Interviewer: The target is a cyclic nucleotide-binding domain-containing protein from Vibrio: MGDTFLLHCPHFCGLPQPTQSKIYALAQHRHLTTGELLLASGNRWLTVIWVKSGTLRLFTRDKNKDEHNIAFFSDEDFLWPVTESLRNQPSPFNMETMTPTELWVWSYADFREQFGYEDEWQAFYLPWVEAFQCAKSRGAKSHDASR

The starting minibinder has 78 residues: MILSLLGVYFPGPPQSPKAKKLLYKKVKEVFDKLKEIRKFSPEERKEKKREVFKNLLKDLRKEVEELEKKEEEEKRRN

The predicted pose of the binder on its target:
Amino acid sequence: MGDTFLLHCPHFCGLPQPTQSKIYALAQHRHLTTGELLLASGNRWLTVIWVKSGTLRLFTRDKNKDEHNIAFFSDEDFLWPVTESLRNQPSPFNMETMTPTELWVWSYADFREQFGYEDEWQAFYLPWVEAFQCAKSRGAKSHDASR
Amino acid sequence: MILSLLGVYFPGPPQSPKAKKLLYKKVKEVFDKLKEIRKFSPEERKEKKREVFKNLLKDLRKEVEELEKKEEEEKRRN
């Protein structure tokens, strides 16, 4: 087991202990070098990711091959496709490492299955939807404030 | 597309190949600093990490704006 991961993943602390244990047991440890592409635009994002160390970016490319950074994730960050459209649509963005990176990874399907009851799943996922909505509002405000 | 971090950096202007090289260099510097702060408690690391990334993004944005300014000034002189 990844003992450090198990001790310090705050996103799972509110889950029943049996559910936490199943999630931790399924995690796959990944070691990546700088510049590895984890998700190419056009493919579906079907993984759940906990960053143990390193930095990832999400970005798009325009017609001129210029890159537009969307977000960065680093040590102790947790990222996953929160909405069905993120899971079911070809991704509009790429995800790549910017440093040597260690990750814990799950398939979304395997991760989702560990929540035996629907109310258990909702308790986990609804705060993420709320956080996602809040972050959208902050992004819009930052864009407007940049004048 | 703001997912787990909530404090994701704002979308900036498009980045040229020169800006991309600068970004990698600055992220590498941040990664090295994050190794140094691992000795702190989880709460302290979280706060230090946020500040370091906030400053990186601010610096990168400034440098991109300076490159655009320089290019516009050269156009006006020519």
């Amino acid at each position: 087991m990844g003992d450090t991961f198990l001790l310090h993943c705050p996103h799972f602390c509110g889950l029943p202990q049996p559910t936490q244990s199943k999630i931790y047991a399924l995690a796959q440890h990944r070691h990546l070098t700088t510049g590895e592409l984890l998700l190419a635009s056009g493919n579906r994002w079907l993984t759940v990711i906990w960053v143990k160390s390193g930095t990832l970016r999400l970005f798009t490319r325009d017609k001129n091959k210029d890159e537009h950074n969307i977000a960065f994730f680093s040590d102790e960050d947790f990222l996953w496709p929160v909405t069905e459209s993120l899971r079911n649509q070809p991704s509009p963005f790429n995800m790549e490492t910017m440093t040597p990176t260690e990750l814990w990874v799950w398939s979304y399907a395997d991760f989702r299955e560990q929540f035996g009851y629907e109310d258990e799943w909702q308790a986990f996922y609804l705060p993420w939807v709320e956080a996602f909505q809040c972050a959208k509002s902050r992004g819009a405000k930052s864009h407007d404030a940049s004048r | 597309m703001i997912l787990s971090l909530l404090g994701v950096y704002f979308p900036g202007p498009p980045q040229s190949p020169k800006a991309k090289k600068l970004l990698y260099k600055k992220v590498k510097e941040v990664f090295d600093k994050l190794k140094e702060i691992r000795k702190f408690s989880p709460e302290e690391r979280k706060e230090k990490k946020r500040e370091v990334f906030k400053n990186l993004l601010k610096d990168l944005r400034k440098e991109v704006e300076e490159l655009e300014k320089k290019e516009e000034e050269e156009k006006r002189r020519n």

Where does it sit?

Designer: Its opening loop follows the target's strands from Asp66 to Phe78 and reaches the helix bearing Trp128 and Ala135. Its two helices cover target Thr55, Phe72 and Met98, beside an acidic stretch from Asp75 to Asp77. All structures and binding outcomes here are computed predictions, not laboratory measurements.

Interviewer: Binder Ser4, in the loop, hydrogen-bonds to the backbone of target Phe78 and touches Trp128. Weaker or stronger with S4Y?

Designer: Weaker, in the prediction. The mutant has no reliable pose, so I can only infer that the bulky ring fits poorly. The start remains our reference, the best design so far.

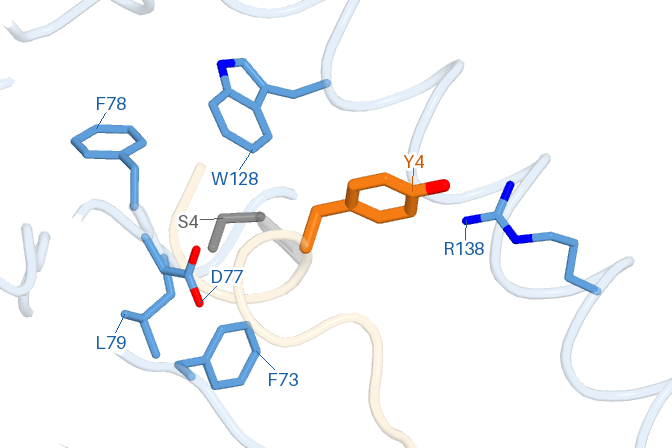
S4Y overlaid on the earlier pose near target Phe78 and Trp128, with the old side chain gray, the new one orange and target residues blue. These views use one predicted model apiece and draw its polar contacts as dashes; the discussion ignores those that don't recur across predictions.

Interviewer: On binder helix 2, Lys49 forms a salt bridge with target Asp77, and Phe53 rests on target Thr55, Phe72 and Ser74. Does K49L with F53T make the binder stick better?

Designer: No, predicted binding worsens, and the placement is uncertain. Losing either the charge pair or the aromatic packing could be responsible.

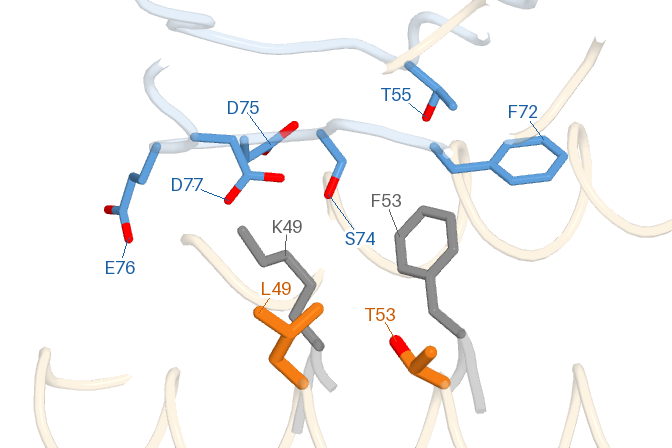
K49L and F53T overlaid on the earlier pose near target Thr55, Phe72 and Asp77.

Interviewer: Leu6 in the binder loop touches target Ala135. How does L6E compare with the reference?

Designer: It is predicted to bind more tightly and becomes the reference. Glu6 hydrogen-bonds to target His11 and the Phe78 backbone, and lies against Asp77 and Trp128. Those bonds apparently outweigh repulsion from Asp77.

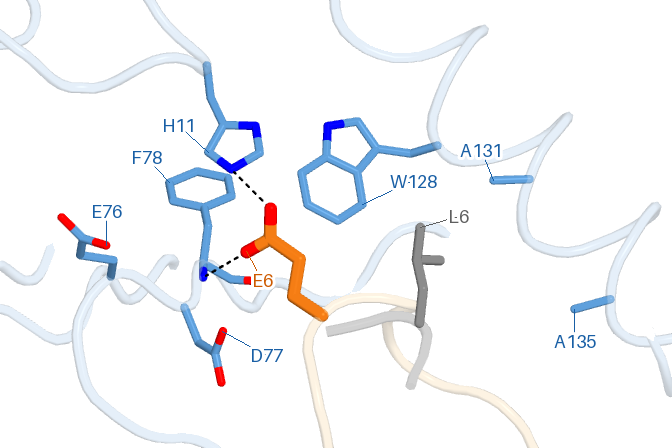
L6E with target His11, Asp77, Phe78 and Trp128.

Interviewer: Does shortening that glutamate with E6D disrupt association when paired with K20A? Lys20, on binder helix 1, has a salt bridge to target Glu67.

Designer: Yes, modelled association suffers. Asp6 keeps both hydrogen bonds but loses target Trp128, Ala20 only grazes target Glu67 and Asn69, and binder Pro14 leaves target Asp66. Shorter reach at either position may be the cost.

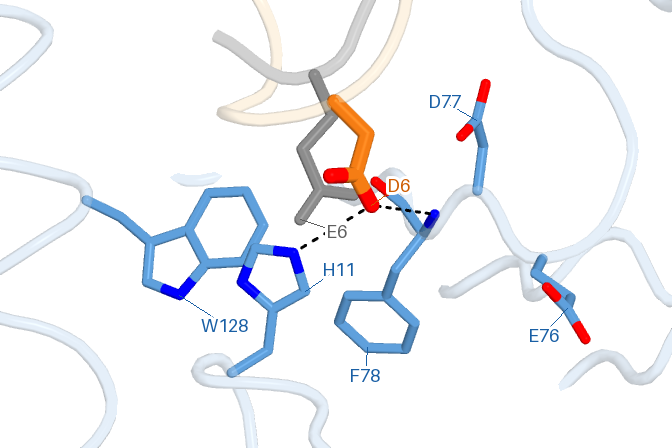
E6D with target His11, Phe78 and Trp128.

Interviewer: Binder loop residue Gln15 hydrogen-bonds to target Asn69, and Arg45 on helix 2 pairs with target Glu76. Briefly, how does Q15R with R45K change binding?

Designer: It sharply erodes predicted binding, leaving no dependable pose. Lysine keeps the charge at 45, so geometry may matter there, but the arginine at 15 could equally be responsible.

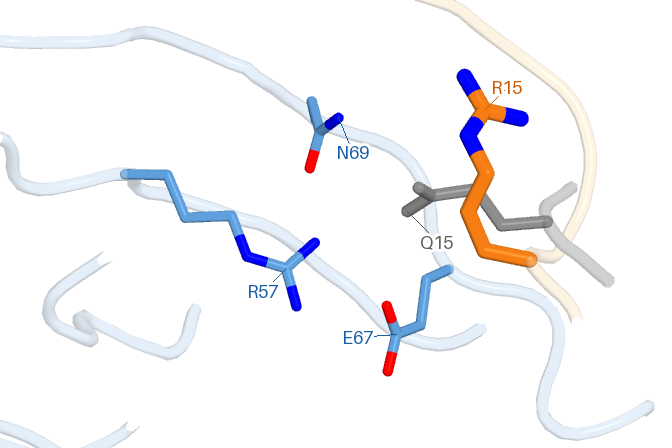
Q15R with target Arg57, Glu67 and Asn69.

Interviewer: Leu23 on binder helix 1 nestles against target Phe72 and Met98. Weaker or stronger with L23I plus R45N, which replaces the partner of target Glu76?

Designer: Far weaker, by prediction, with no trustworthy placement. Asparagine cannot form the salt bridge, and isoleucine's branching may spoil the fit, but their effects cannot be separated.

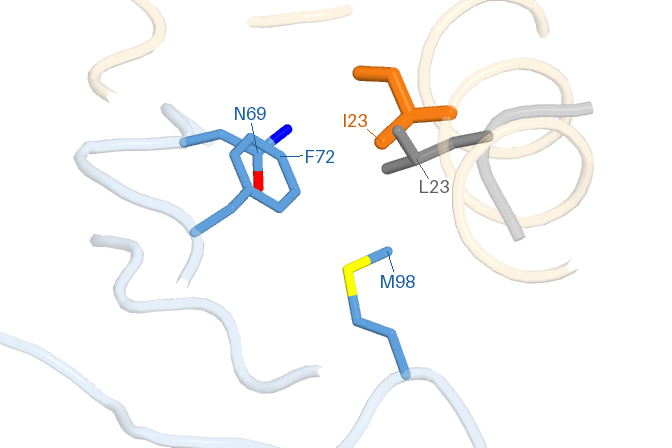
L23I with target Phe72 and Met98.

Interviewer: Phe31 on binder helix 1 lies against target Ser53 and Gly54. Does F31Q improve the hold?

Designer: Yes, computed binding improves, making this the reference. Gln31 hydrogen-bonds to target Thr55, Asp75 and the Gly54 backbone, and touches Thr99. This polar patch seems to suit an amide better than a ring.

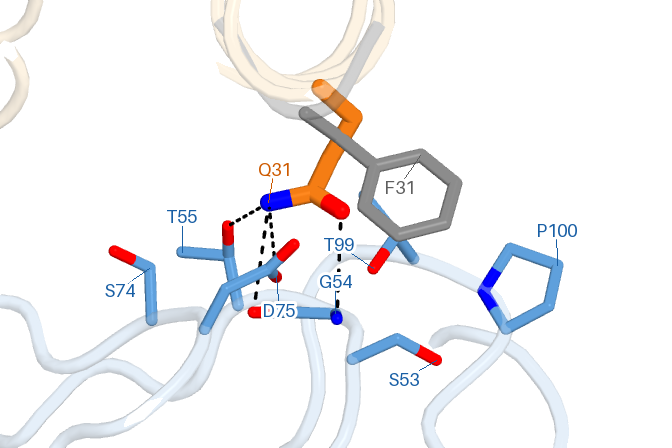
F31Q with target Gly54, Thr55, Asp75 and Thr99.

Interviewer: Binder Ser4 now touches target Phe73 and Leu79 and still bonds to the Phe78 backbone. Describe how S4G binds.

Designer: About as the reference does, in the prediction, so it is not kept. Gly4 merely brushes target Trp128, suggesting that serine's contacts add little here.

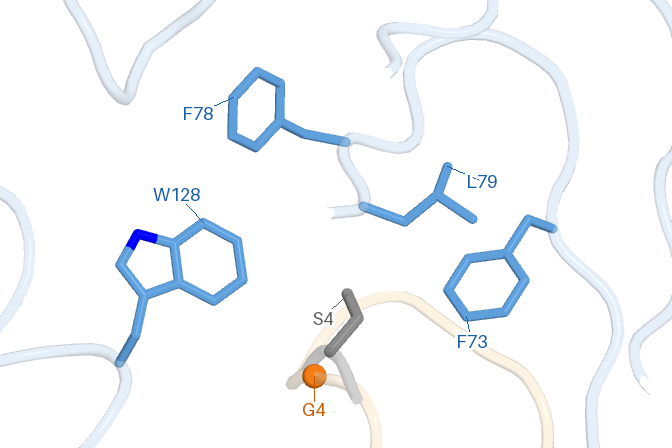
S4G with target Phe73, Phe78, Leu79 and Trp128.

Interviewer: Tyr24 on binder helix 1 contacts target Thr34 and Met98 and hydrogen-bonds to Glu96. Does Y24K disrupt association?

Designer: Yes, association is expected to weaken. Lys24 hardly reaches target Met98 and forms no salt bridge with Glu96, so nothing appears to replace the ring and its hydroxyl.

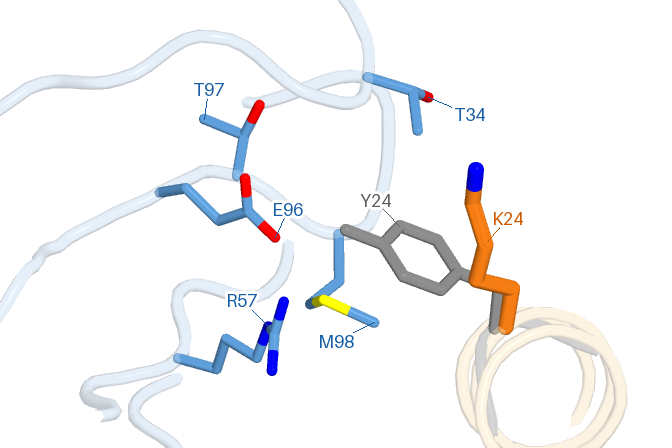
Y24K with target Thr34, Glu96 and Met98.

Interviewer: Back to binder Ser4, beside target Phe73, Phe78 and Leu79. What does S4M do?

Designer: It leaves predicted binding roughly as is, and the reference stands. Met4 skims target Ala135, while binder Glu6 gains contact with target Trp128. A flexible chain may escape crowding that tyrosine cannot.

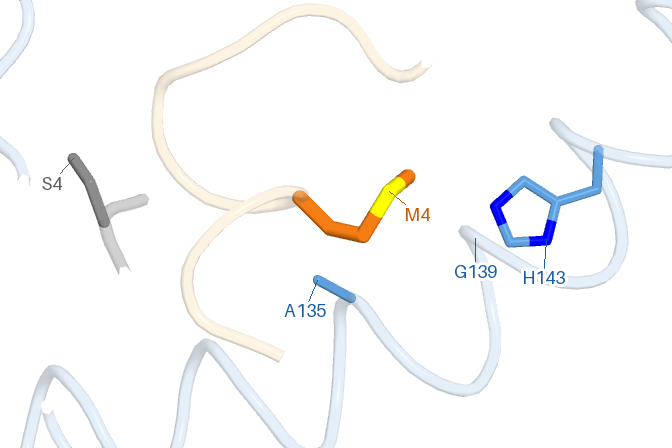
S4M near target Ala135, Gly139 and His143, with the old binder overlaid on the new pose.

Interviewer: Binder Glu6 bonds to target His11 and Phe78, and binder Lys20 pairs with target Glu67. Weaker or stronger with E6R and K20L?

Designer: Much weaker, as modelled. Arg6 finds no lasting contact, and Leu20 only grazes target Arg57 and Glu67. Losing the glutamate's hydrogen bonds is a plausible cause, though leucine may contribute.

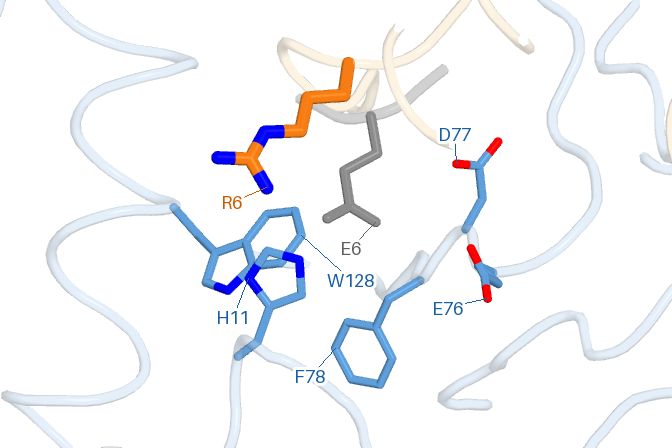
E6R with target His11, Asp77 and Phe78.

Interviewer: Pro14 in the binder loop touches target Asp66 and His68, while Arg38 on binder helix 1 has no stable partner. Does P14V with R38P help it stick?

Designer: No, predicted binding gets worse. Binder Val14 and Gly12 gain backbone bonds to target Glu67 and Asn69, respectively, but binder Gln15 loses its own to Glu67, and binder Gln31 and Phe53 shed some packing. Pro38 makes no steady contact. The contacts leave the cause unclear, though proline may distort the helix.

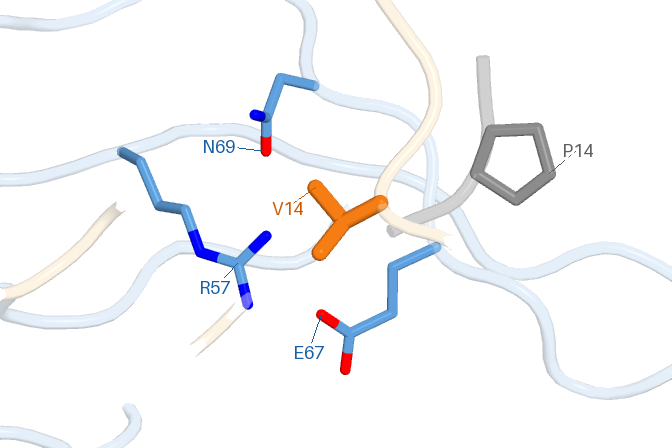
P14V near target Glu67 and Asn69, with the old binder overlaid on the new pose.

Interviewer: Binder Lys20 pairs with target Glu67, and binder Leu23 meets target Phe72 and Met98. How does K20E with L23F compare with the reference?

Designer: It is predicted to bind far more weakly, and its pose is unresolved. Glutamate may repel target Glu67, phenylalanine may overfill the hydrophobic patch, or both.

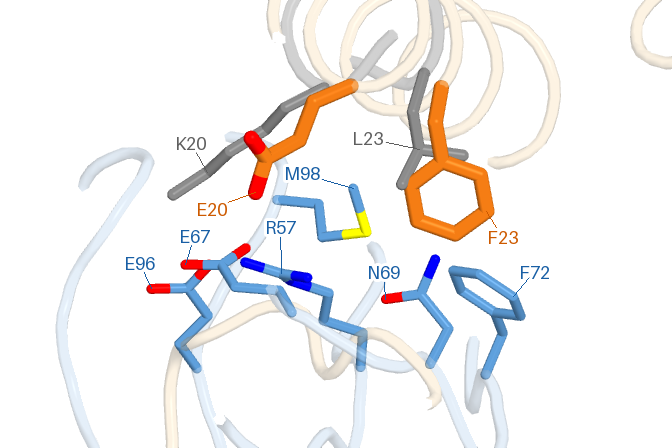
K20E and L23F overlaid on the earlier pose near target Glu67, Phe72 and Met98.

Interviewer: Binder Lys20 also lies near the positive target residues Arg57 and Arg61. Phe10 in the binder loop touches target Phe72 and shares a backbone bond with Ile70. Does F10L with K20V disrupt association?

Designer: No, modelled association is promoted, and both substitutions enter the reference. Leu10 keeps the backbone bond without the Phe72 contact, Val20 rests on target Glu67, and binder Tyr24 gains a hydrogen bond to target Arg57, though binder Phe53 leaves target Ser74. Relieving repulsion may repay the lost salt bridge, but neither substitution is seen alone.

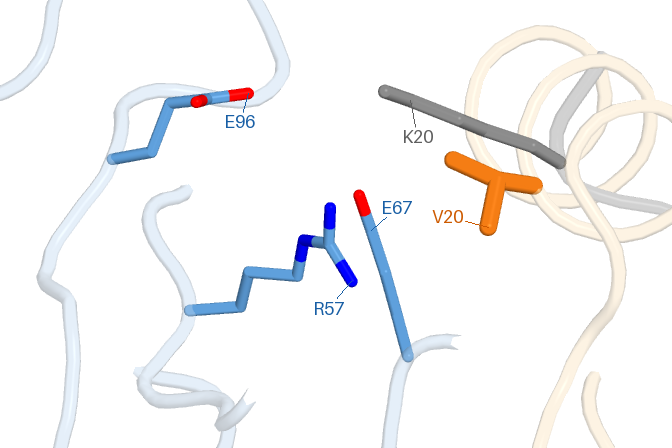
K20V with target Arg57, Glu67 and Glu96.

Interviewer: In the binder loop, Ile2 now touches target Phe132, and Ser4 contacts target Phe73 and the Phe78 backbone. How does I2N with S4G change binding?

Designer: It boosts predicted binding, and this mutant becomes the reference. Asn2 meets target Ala135, and Gly4 lightly brushes that helix. Binder Leu5 trades target Ala131 for Trp45, Phe73 and Leu79, while binder Leu10 loses its backbone bond. The loop may be settling to bury Leu5. S4G alone is neutral in an earlier reference, so the gain could come from Asn2 or the combination.

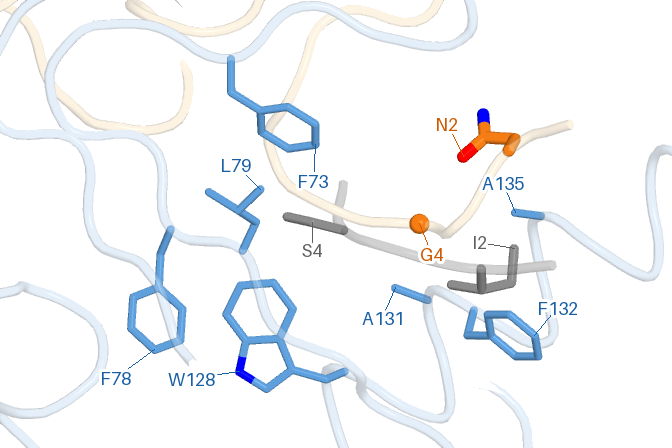
I2N and S4G with target Phe73, Trp128, Phe132 and Ala135.

Interviewer: Gly7 in the binder loop makes only faint contact with target Phe72, Phe73 and Asp77. Weaker or stronger with G7P?

Designer: Far weaker, the prediction says. Pro7 sits against target Phe73, but binder Asn2, Leu5 and Glu6 lose their respective links to target Ala135, Trp128 and His11. Proline's constrained backbone probably pulls its neighbors out of place.

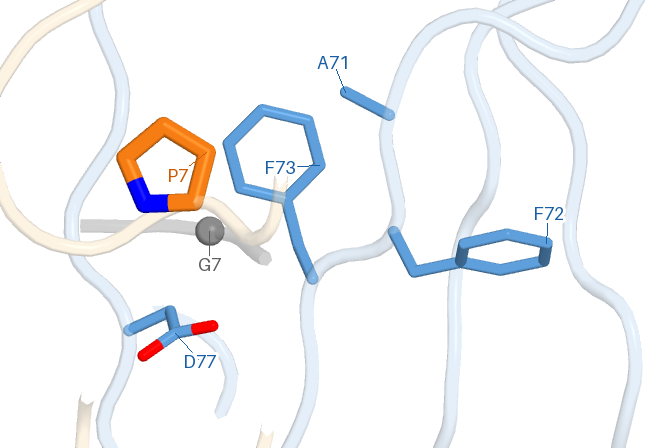
G7P with target Phe72, Phe73 and Asp77.

Interviewer: Which design is best overall?

Designer: The one carrying I2N, S4G, L6E, F10L, K20V and F31Q, with a confidently modelled interface and far better predicted binding than the start: MNLGLEGVYLPGPPQSPKAVKLLYKKVKEVQDKLKEIRKFSPEERKEKKREVFKNLLKDLRKEVEELEKKEEEEKRRN

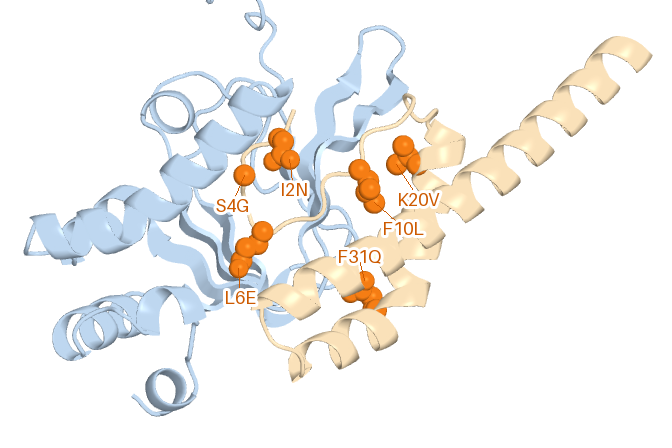
The final complex, with the target pale blue, the binder pale orange and side chains that differ from the start as orange spheres.

Interviewer: What does this target want from a binder?

Designer: In the binder loop, the predictions favor glutamate at 6, reaching target His11 and the Phe78 backbone, and Leu5 tucked among target Trp45, Phe73, Leu79 and Trp128. Asn2 with Gly4 is favored as a pair, as is Leu10 with the uncharged Val20 on helix 1.

Along the helices, they favor hydrophobic Leu23 and Phe53 against target Phe72, tyrosine at 24 for packing and hydrogen bonds, and glutamine at 31 beside target Thr55. Positive Arg45 and Lys49 face target Glu76 and Asp77. The evidence for 23, 45, 49 and 53 comes from paired substitutions, so it is less certain.

They disfavor tyrosine at 4, proline at 7 and lysine at 24, along with the pairs that reverse the charge at 6 or 20 or put proline into helix 1.